The target is a glutaredoxin from Pseudomonadota.

Target sequence: MSTAKVEIYTKAYCGYCFMAKRLLDKKGVEYTEYDITLGGPKRDEMLARKPDAMTVPQIFIDDAPVGGSDNLSALDREGKLDTLLGL

Starting binder sequence: SEVEELYDENFREDFIKQLRAFYAEVRLRSSDPRALRRLRRRLRRLIRAIRRASRRAVIRAFRLYMRMTREMEPTVEAMEAMVRALRRILESQ

Predicted starting complex, target first:
């Protein structure tokens, strides 16, 4: 169980998305990015997975919703993110 | 800070890409070519300010950018307000 499945929904002009991706890059994990700037099927998918999502980014680790950039950062400060990422 | 921890040599140019993407969205939603030209000129001045400002000022400006763009509609008025606020930070140091 070495590598978690990481997905992130983003927009092109999103500072929090930028920060979340830089944190994941610093951890050295691969992730799949879905750009929903123009809406479309991936935005519908995001809302199906987390109906209360109001903003980007929305991050999923092993299909579990983590939430946004603040939530990802909080997990890291709490020392929990590495375990979730399989590191 | 977390922004400072993730700051590297590419940070300024990545921030500039974010601002250009925001302008692109404003352009898609506006039919006022004079306002768009003014905004483009103001954006160019902001970009120069980002490249010349101290690291600390750039980090502070980016933190404001993060907060303002979280729920902001990409309108001319919104971007003009954002550009003014970011320049104030970048030029106050």
């Amino acid at each position: 169980m070495s590598t978690a499945k990481v997905e992130i929904y983003t927009k092109a002009y999103c500072g929090y998305c930028f920060m979340a991706k830089r944190l994941l890059d610093k951890k050295g994990v691969e992730y799949t990015e879905y750009d929903i700037t123009l809406g479309g099927p991936k935005r519908d998918e995001m809302l199906a997975r987390k109906p209360d999502a109001m903003t980007v980014p929305q991050i999923f680790i092993d299909d579990a919703p983590v939430g946004g950039s603040d939530n990802l950062s909080a997990l890291d400060r709490e020392g929990k993110l590495d375990t979730l990422l399989g590191l | 800070s977390e922004v400072e921890e993730l700051y590297d040599e590419n940070f300024r140019e990545d921030f500039i890409k974010q601002l250009r993407a925001f302008y692109a969205e404003v352009r898609l939603r506006s039919s006022d070519p004079r306002a768009l030209r003014r905004l483009r000129r103001r954006l160019r001045r902001l970009i120069r300010a980002i490249r010349r400002a101290s690291r600390r000022a750039v980090i502070r400006a980016f933190r404001l950018y993060m907060r303002m763009t979280r729920e902001m509609e990409p309108t001319v008025e919104a971007m003009e307000a954002m550009v003014r606020a970011l320049r104030r930070i970048l030029e106050s140091q």

All structures and outcomes here are computed predictions, judged at the binding interface, rather than measurements.

If you try F22L in the binder, what would you anticipate for binding? A predicted improvement. Phe22, in the binder's second helix, rests against the target's Tyr13, and leucine keeps that contact. The smaller, nonaromatic side chain may fit the tyrosine more comfortably. The substitution enters the working design.

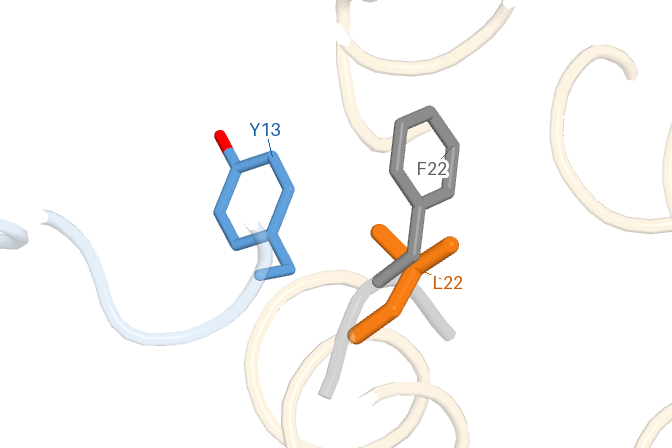
F22L beside the target's Tyr13, with the old side chain gray, the new one orange and target residues blue. Here and below, any dashes link polar atoms that lie close in one sampled model; some don't hold up in repeat predictions, and the text doesn't count them.

Weaker or stronger: the working design with Q18M? Stronger, as modelled. In the second helix, glutamine hydrogen-bonds to the backbone of the target's Ala12 and Cys14 and touches its Phe18. Methionine gives up those bonds and lies against both Tyr13 and Phe18, which suggests that this aromatic patch prefers a flexible, nonpolar partner. The binder's Tyr65 also gains packing and a backbone hydrogen bond with Tyr13, while its Phe11 loses touch with the target's Arg22. Q18M is carried forward.

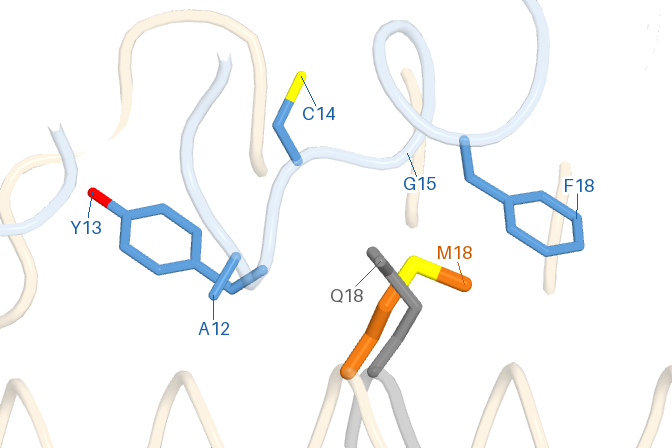
Q18M with the target's Ala12, Tyr13, Cys14, Gly15 and Phe18.

Does E71D improve or worsen predicted binding? Neither. Glu71, in a binder loop, leans on the target's Thr55, while the shorter aspartate finds no lasting partner. That contact appears dispensable, and Glu71 stays.

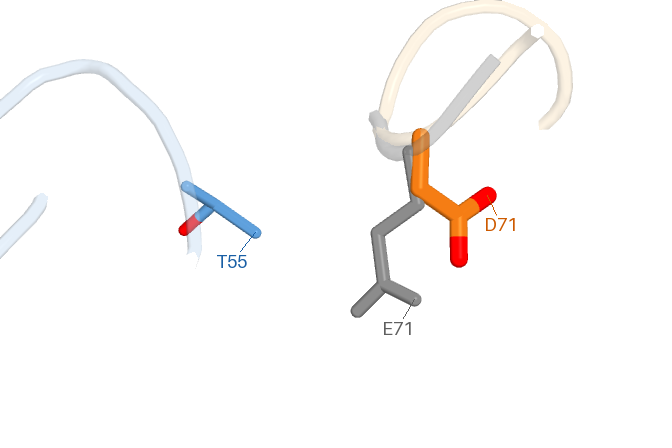
E71D near the target's Thr55.

Is the variant with F11L and F62Y expected to bind more tightly than the working design? No, less tightly. Leu11, in the second helix, still meets the target's Phe18. Tyr62, in the fourth, keeps the phenylalanine's contacts with Gly15, Phe18 and Met19 and adds a hydrogen bond to the Gly15 backbone. Losing a ring or burying a hydroxyl could be costly, but this round cannot separate the two. Both are dropped.

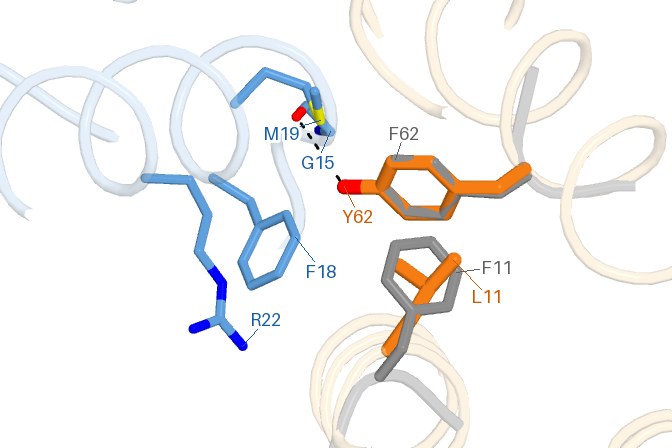
F62Y and F11L with the target's Gly15, Phe18, Met19 and Arg22.

What would you anticipate from R70A? Essentially no change in predicted binding. Arg70, in the binder's fourth helix, lies against the target's Tyr16 and forms a salt bridge with the target's Asp70. Alanine keeps only the tyrosine contact, so the charge pair seems to add little. Arginine remains.

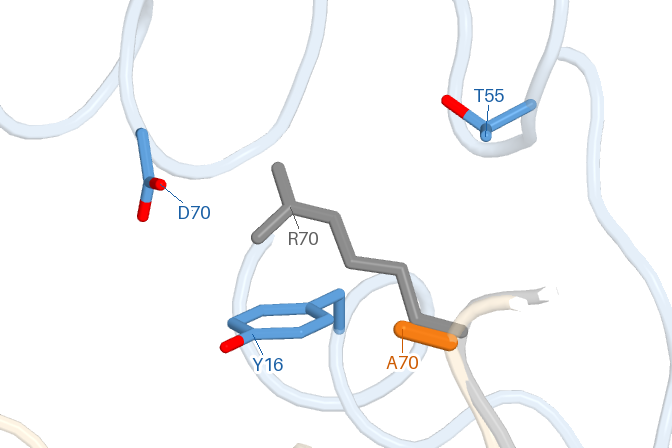
R70A with the target's Tyr16, Thr55 and Asp70.

Weaker or stronger with L6E and D14M together? Neither, by prediction. Leu6, in the first helix, touches the target's Met19 and Arg22, with a backbone hydrogen bond to the latter. Glutamate loses that bond but keeps the packing, reaches Phe18 and forms salt bridges with Arg22 and Lys26. Met14, in the second helix, keeps the aspartate's contact with Phe18 but not its bridge to Arg22. The binder's Met18 gains contacts with Cys14 and Gly15, while its Tyr65 leaves Gly15. Gains and losses may cancel, and neither substitution is kept.

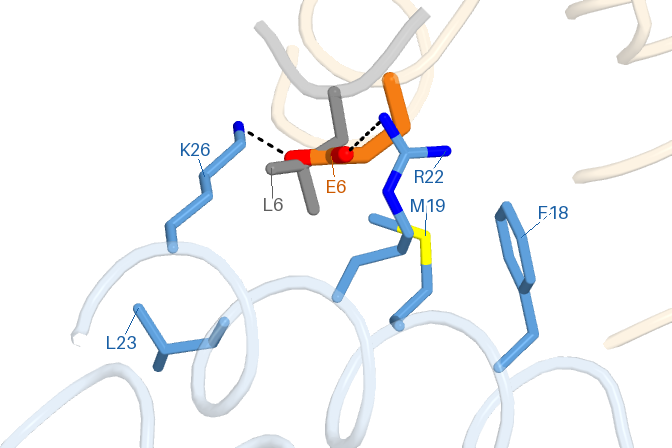
L6E with the target's Phe18, Met19, Arg22, Leu23 and Lys26.

Can you tell whether M66V helps or hurts? It worsens modelled binding. From the fourth helix, both side chains touch the target's Gly15, Tyr16 and Met19. With valine, however, the binder's Phe62 loses Gly15, while its Glu2 picks up Met19. A short, branched residue probably fills this space less well and is also less suited to a helix. Met66 stays.

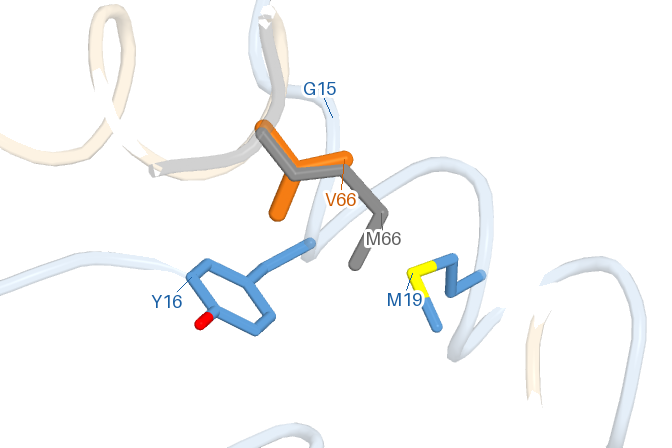
M66V with the target's Gly15, Tyr16 and Met19.

Does the M72W variant bind more tightly than the working design? No, it is predicted to bind less tightly. Met72, in a binder loop, only grazes the target's Tyr13, and tryptophan makes no consistent contact. So small a change in contacts does not explain the decline, and the substitution is discarded.

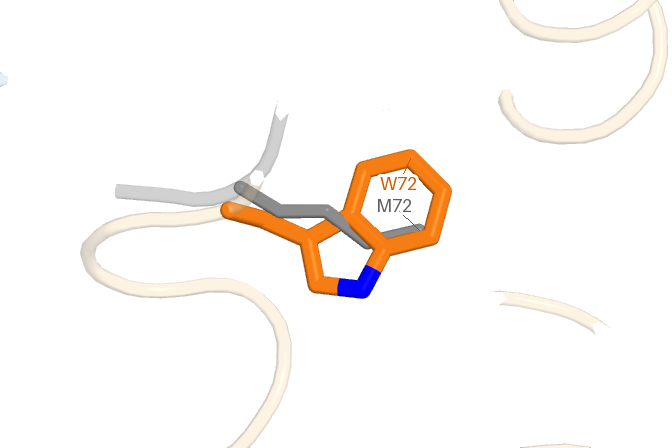
M72W, with no target residue close enough to be drawn.

If you try R70M, what outcome would you expect? Essentially no change in computed binding. Methionine keeps the target's Tyr16 and reaches Thr55, but loses the salt bridge to its Asp70. As with alanine, the charge appears optional. The working design is unchanged.

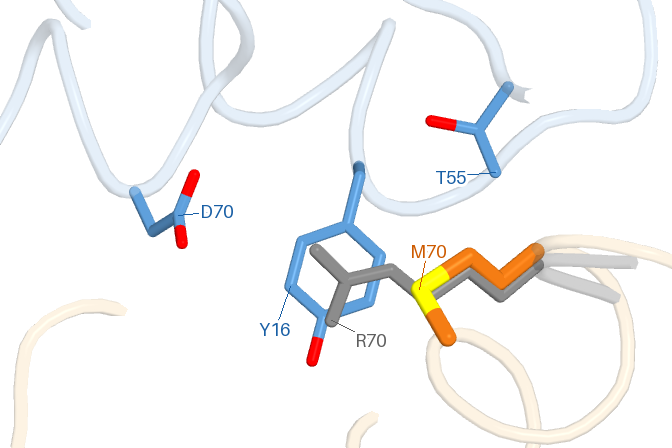
R70M with the target's Tyr16, Thr55 and Asp70.

Weaker or stronger: the binder with T69V? Neither, in the model. Threonine and valine have nearly the same shape, and both sit against the target's Tyr13 from the fourth helix. The hydroxyl seems unimportant here, and Thr69 stays.

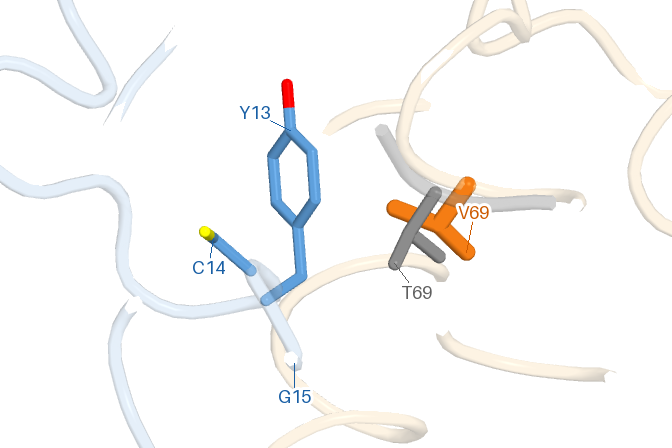
T69V with the target's Tyr13, Cys14 and Gly15.

Does E2H improve or worsen binding? Neither; the prediction looks neutral. Glu2, at the start of the first helix, forms a salt bridge with the target's Arg77, whereas histidine merely brushes Met19 and Ser73. Such a bridge may be worth little when water can compete for both charges. Glu2 is retained.

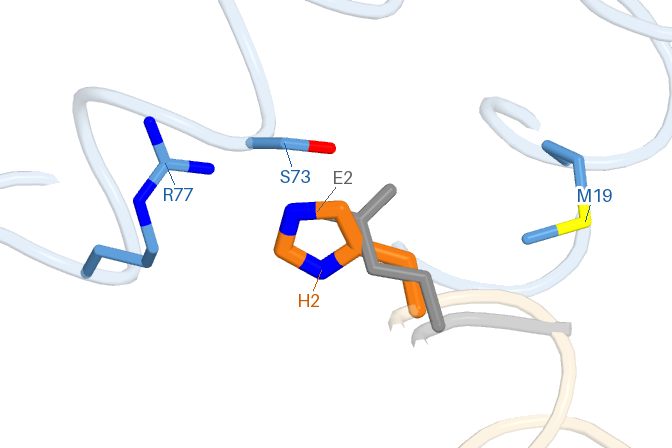
E2H with the target's Met19, Ser73 and Arg77.

Is the R67M variant modelled to bind more tightly than the working design? No, about as tightly. Both side chains only skim the target's Tyr16 from the fourth helix, so exchanging a charge for a nonpolar group presumably matters little. Arg67 stays.

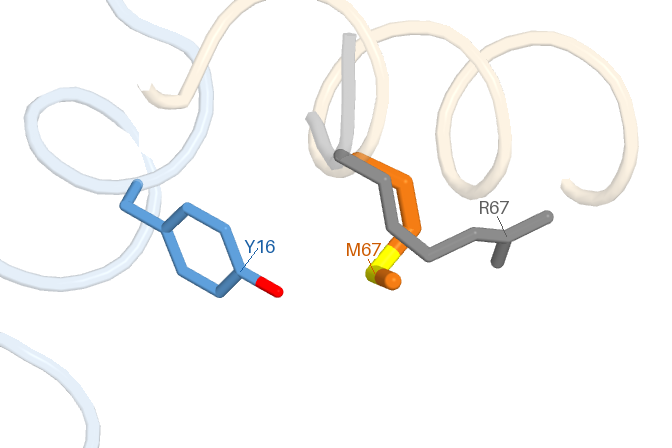
R67M near the target's Tyr16.

What would you anticipate from E2M? Essentially no change in predicted binding. Methionine trades the salt bridge with the target's Arg77 for nonpolar contact with Met19 and Leu23. Together with the histidine result, this suggests a tolerant position. The substitution is not adopted.

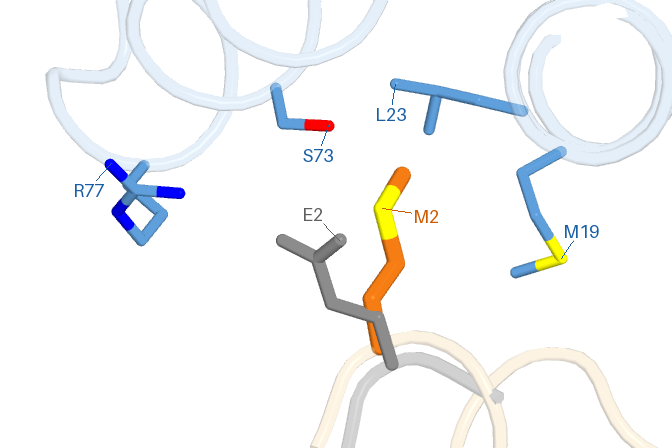
E2M with the target's Met19, Leu23, Ser73 and Arg77.

Weaker or stronger with F11Y? Weaker, according to the prediction. The binder's Phe11 packs against the target's Phe18, but tyrosine holds no stable contact. Its hydroxyl may be hard to accommodate, pushing the ring away. The earlier variant containing Leu11 also declined, though it carried a second substitution. Phe11 stays.

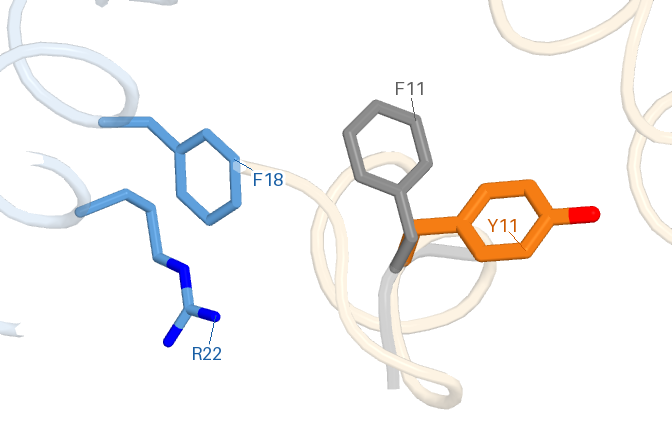
F11Y with the target's Phe18 and Arg22.

Do A21I and R67Y together improve or worsen binding? Neither, as computed. In the second helix, isoleucine meets the target's Ala12 just as alanine does, and Tyr67, like arginine, scarcely reaches Tyr16. The added bulk finds no new partners, and the pair is set aside.

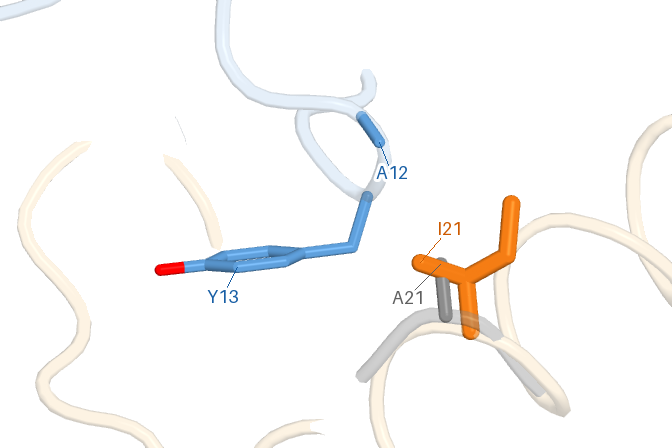
A21I with the target's Ala12 and Tyr13.

Does the variant with D8R and D14G bind more tightly than the working design? No, less tightly in the model. Asp8, in a binder loop, and Asp14 both form salt bridges with the target's Arg22, and both bridges vanish. Arg8 finds no regular partner, Gly14 hardly touches Phe18, and the binder's Leu6 stops packing against Arg22. Lost charge pairing or a helix loosened by glycine could be responsible, but neither substitution is isolated. Both are dropped.

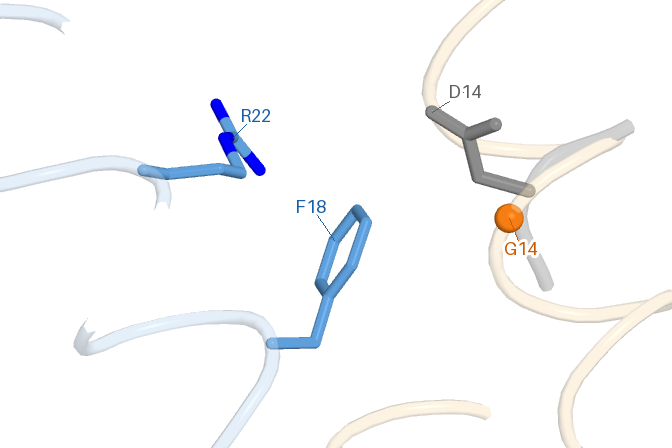
D14G with the target's Phe18 and Arg22.

If you try D8K, what would you anticipate? Essentially no predicted change. Lysine loses the salt bridge but still lies against the target's Arg22. A positive charge at position 8 is therefore tolerated, perhaps because the binder's Asp14 remains available to the arginine. Asp8 stays.

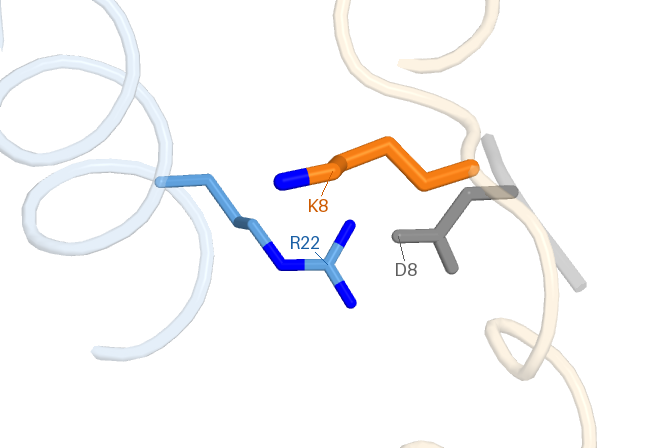
D8K beside the target's Arg22.

Weaker or stronger: the binder with E25A and R70H? Stronger, by prediction. Ala25, in the second helix, keeps the glutamate's contact with the target's Tyr13 without bringing a charge to the ring. His70 keeps Tyr16, adds Thr55 and gives up the bridge to the target's Asp70. The binder's Leu28 also reaches the target's Leu38, perhaps because the surfaces settle closer. Met70 made the same contacts as histidine without a gain, so touching Thr55 is unlikely to be the whole explanation. Neither substitution can be credited alone, and both join the working design.

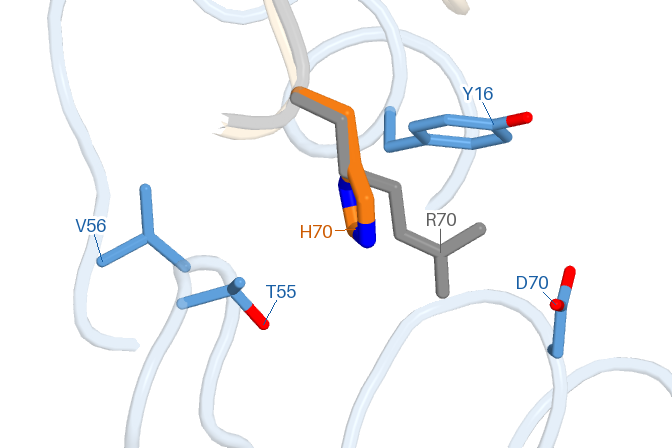
R70H with the target's Tyr16, Thr55, Val56 and Asp70.

Can you tell whether D8E with Y65H improves or worsens binding? Neither; it is predicted to be neutral. Glu8 preserves the salt bridge with the target's Arg22. In the fourth helix, His65 keeps the tyrosine's hydrogen bond to the Tyr13 backbone but loses its packing against Tyr13 and Gly15. The binder's Leu6 also loses its backbone hydrogen bond to Arg22. These losses appear tolerable in this combination, which is not kept.

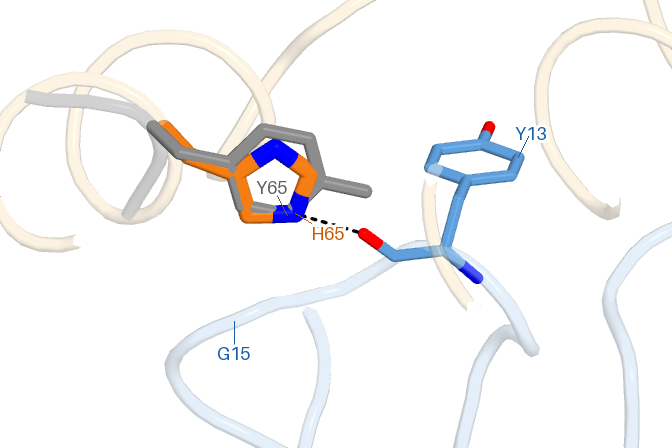
Y65H with the target's Tyr13 and Gly15.

The best design overall carries F22L, Q18M, E25A and R70H. Its predicted binding is far better than the starting design's, and its interface is modelled with confidence.

Final binder sequence: SEVEELYDENFREDFIKMLRALYAAVRLRSSDPRALRRLRRRLRRLIRAIRRASRRAVIRAFRLYMRMTHEMEPTVEAMEAMVRALRRILESQ

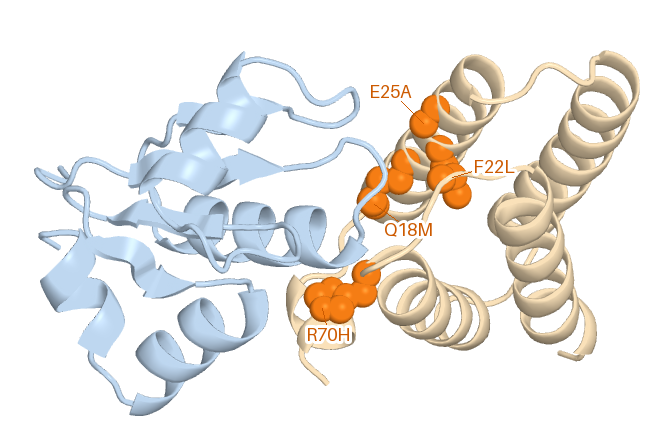
The final complex, with the target pale blue, the binder pale orange and the side chains that differ from the start as orange spheres.

What does this target want from a binder? The predictions favor close, mostly nonpolar cover for its Tyr13, Gly15, Tyr16, Phe18 and Met19. On the binder's second helix, that means phenylalanine at 11 against Phe18, methionine at 18 touching Tyr13 and Phe18, and leucine at 22 against Tyr13. On the fourth, it means phenylalanine at 62 and a long, flexible methionine at 66 over Gly15 and Met19, with a residue at 65 that can hydrogen-bond to the Tyr13 backbone. Alanine at 25 and histidine at 70 are favored as a pair.

Individual salt bridges from binder positions 2, 8 and 70 look dispensable, though keeping an acidic partner near the target's Arg22 seems prudent. The predictions argue against tyrosine at 11, valine at 66 and tryptophan at 72, and against the combinations F11L with F62Y and D8R with D14G.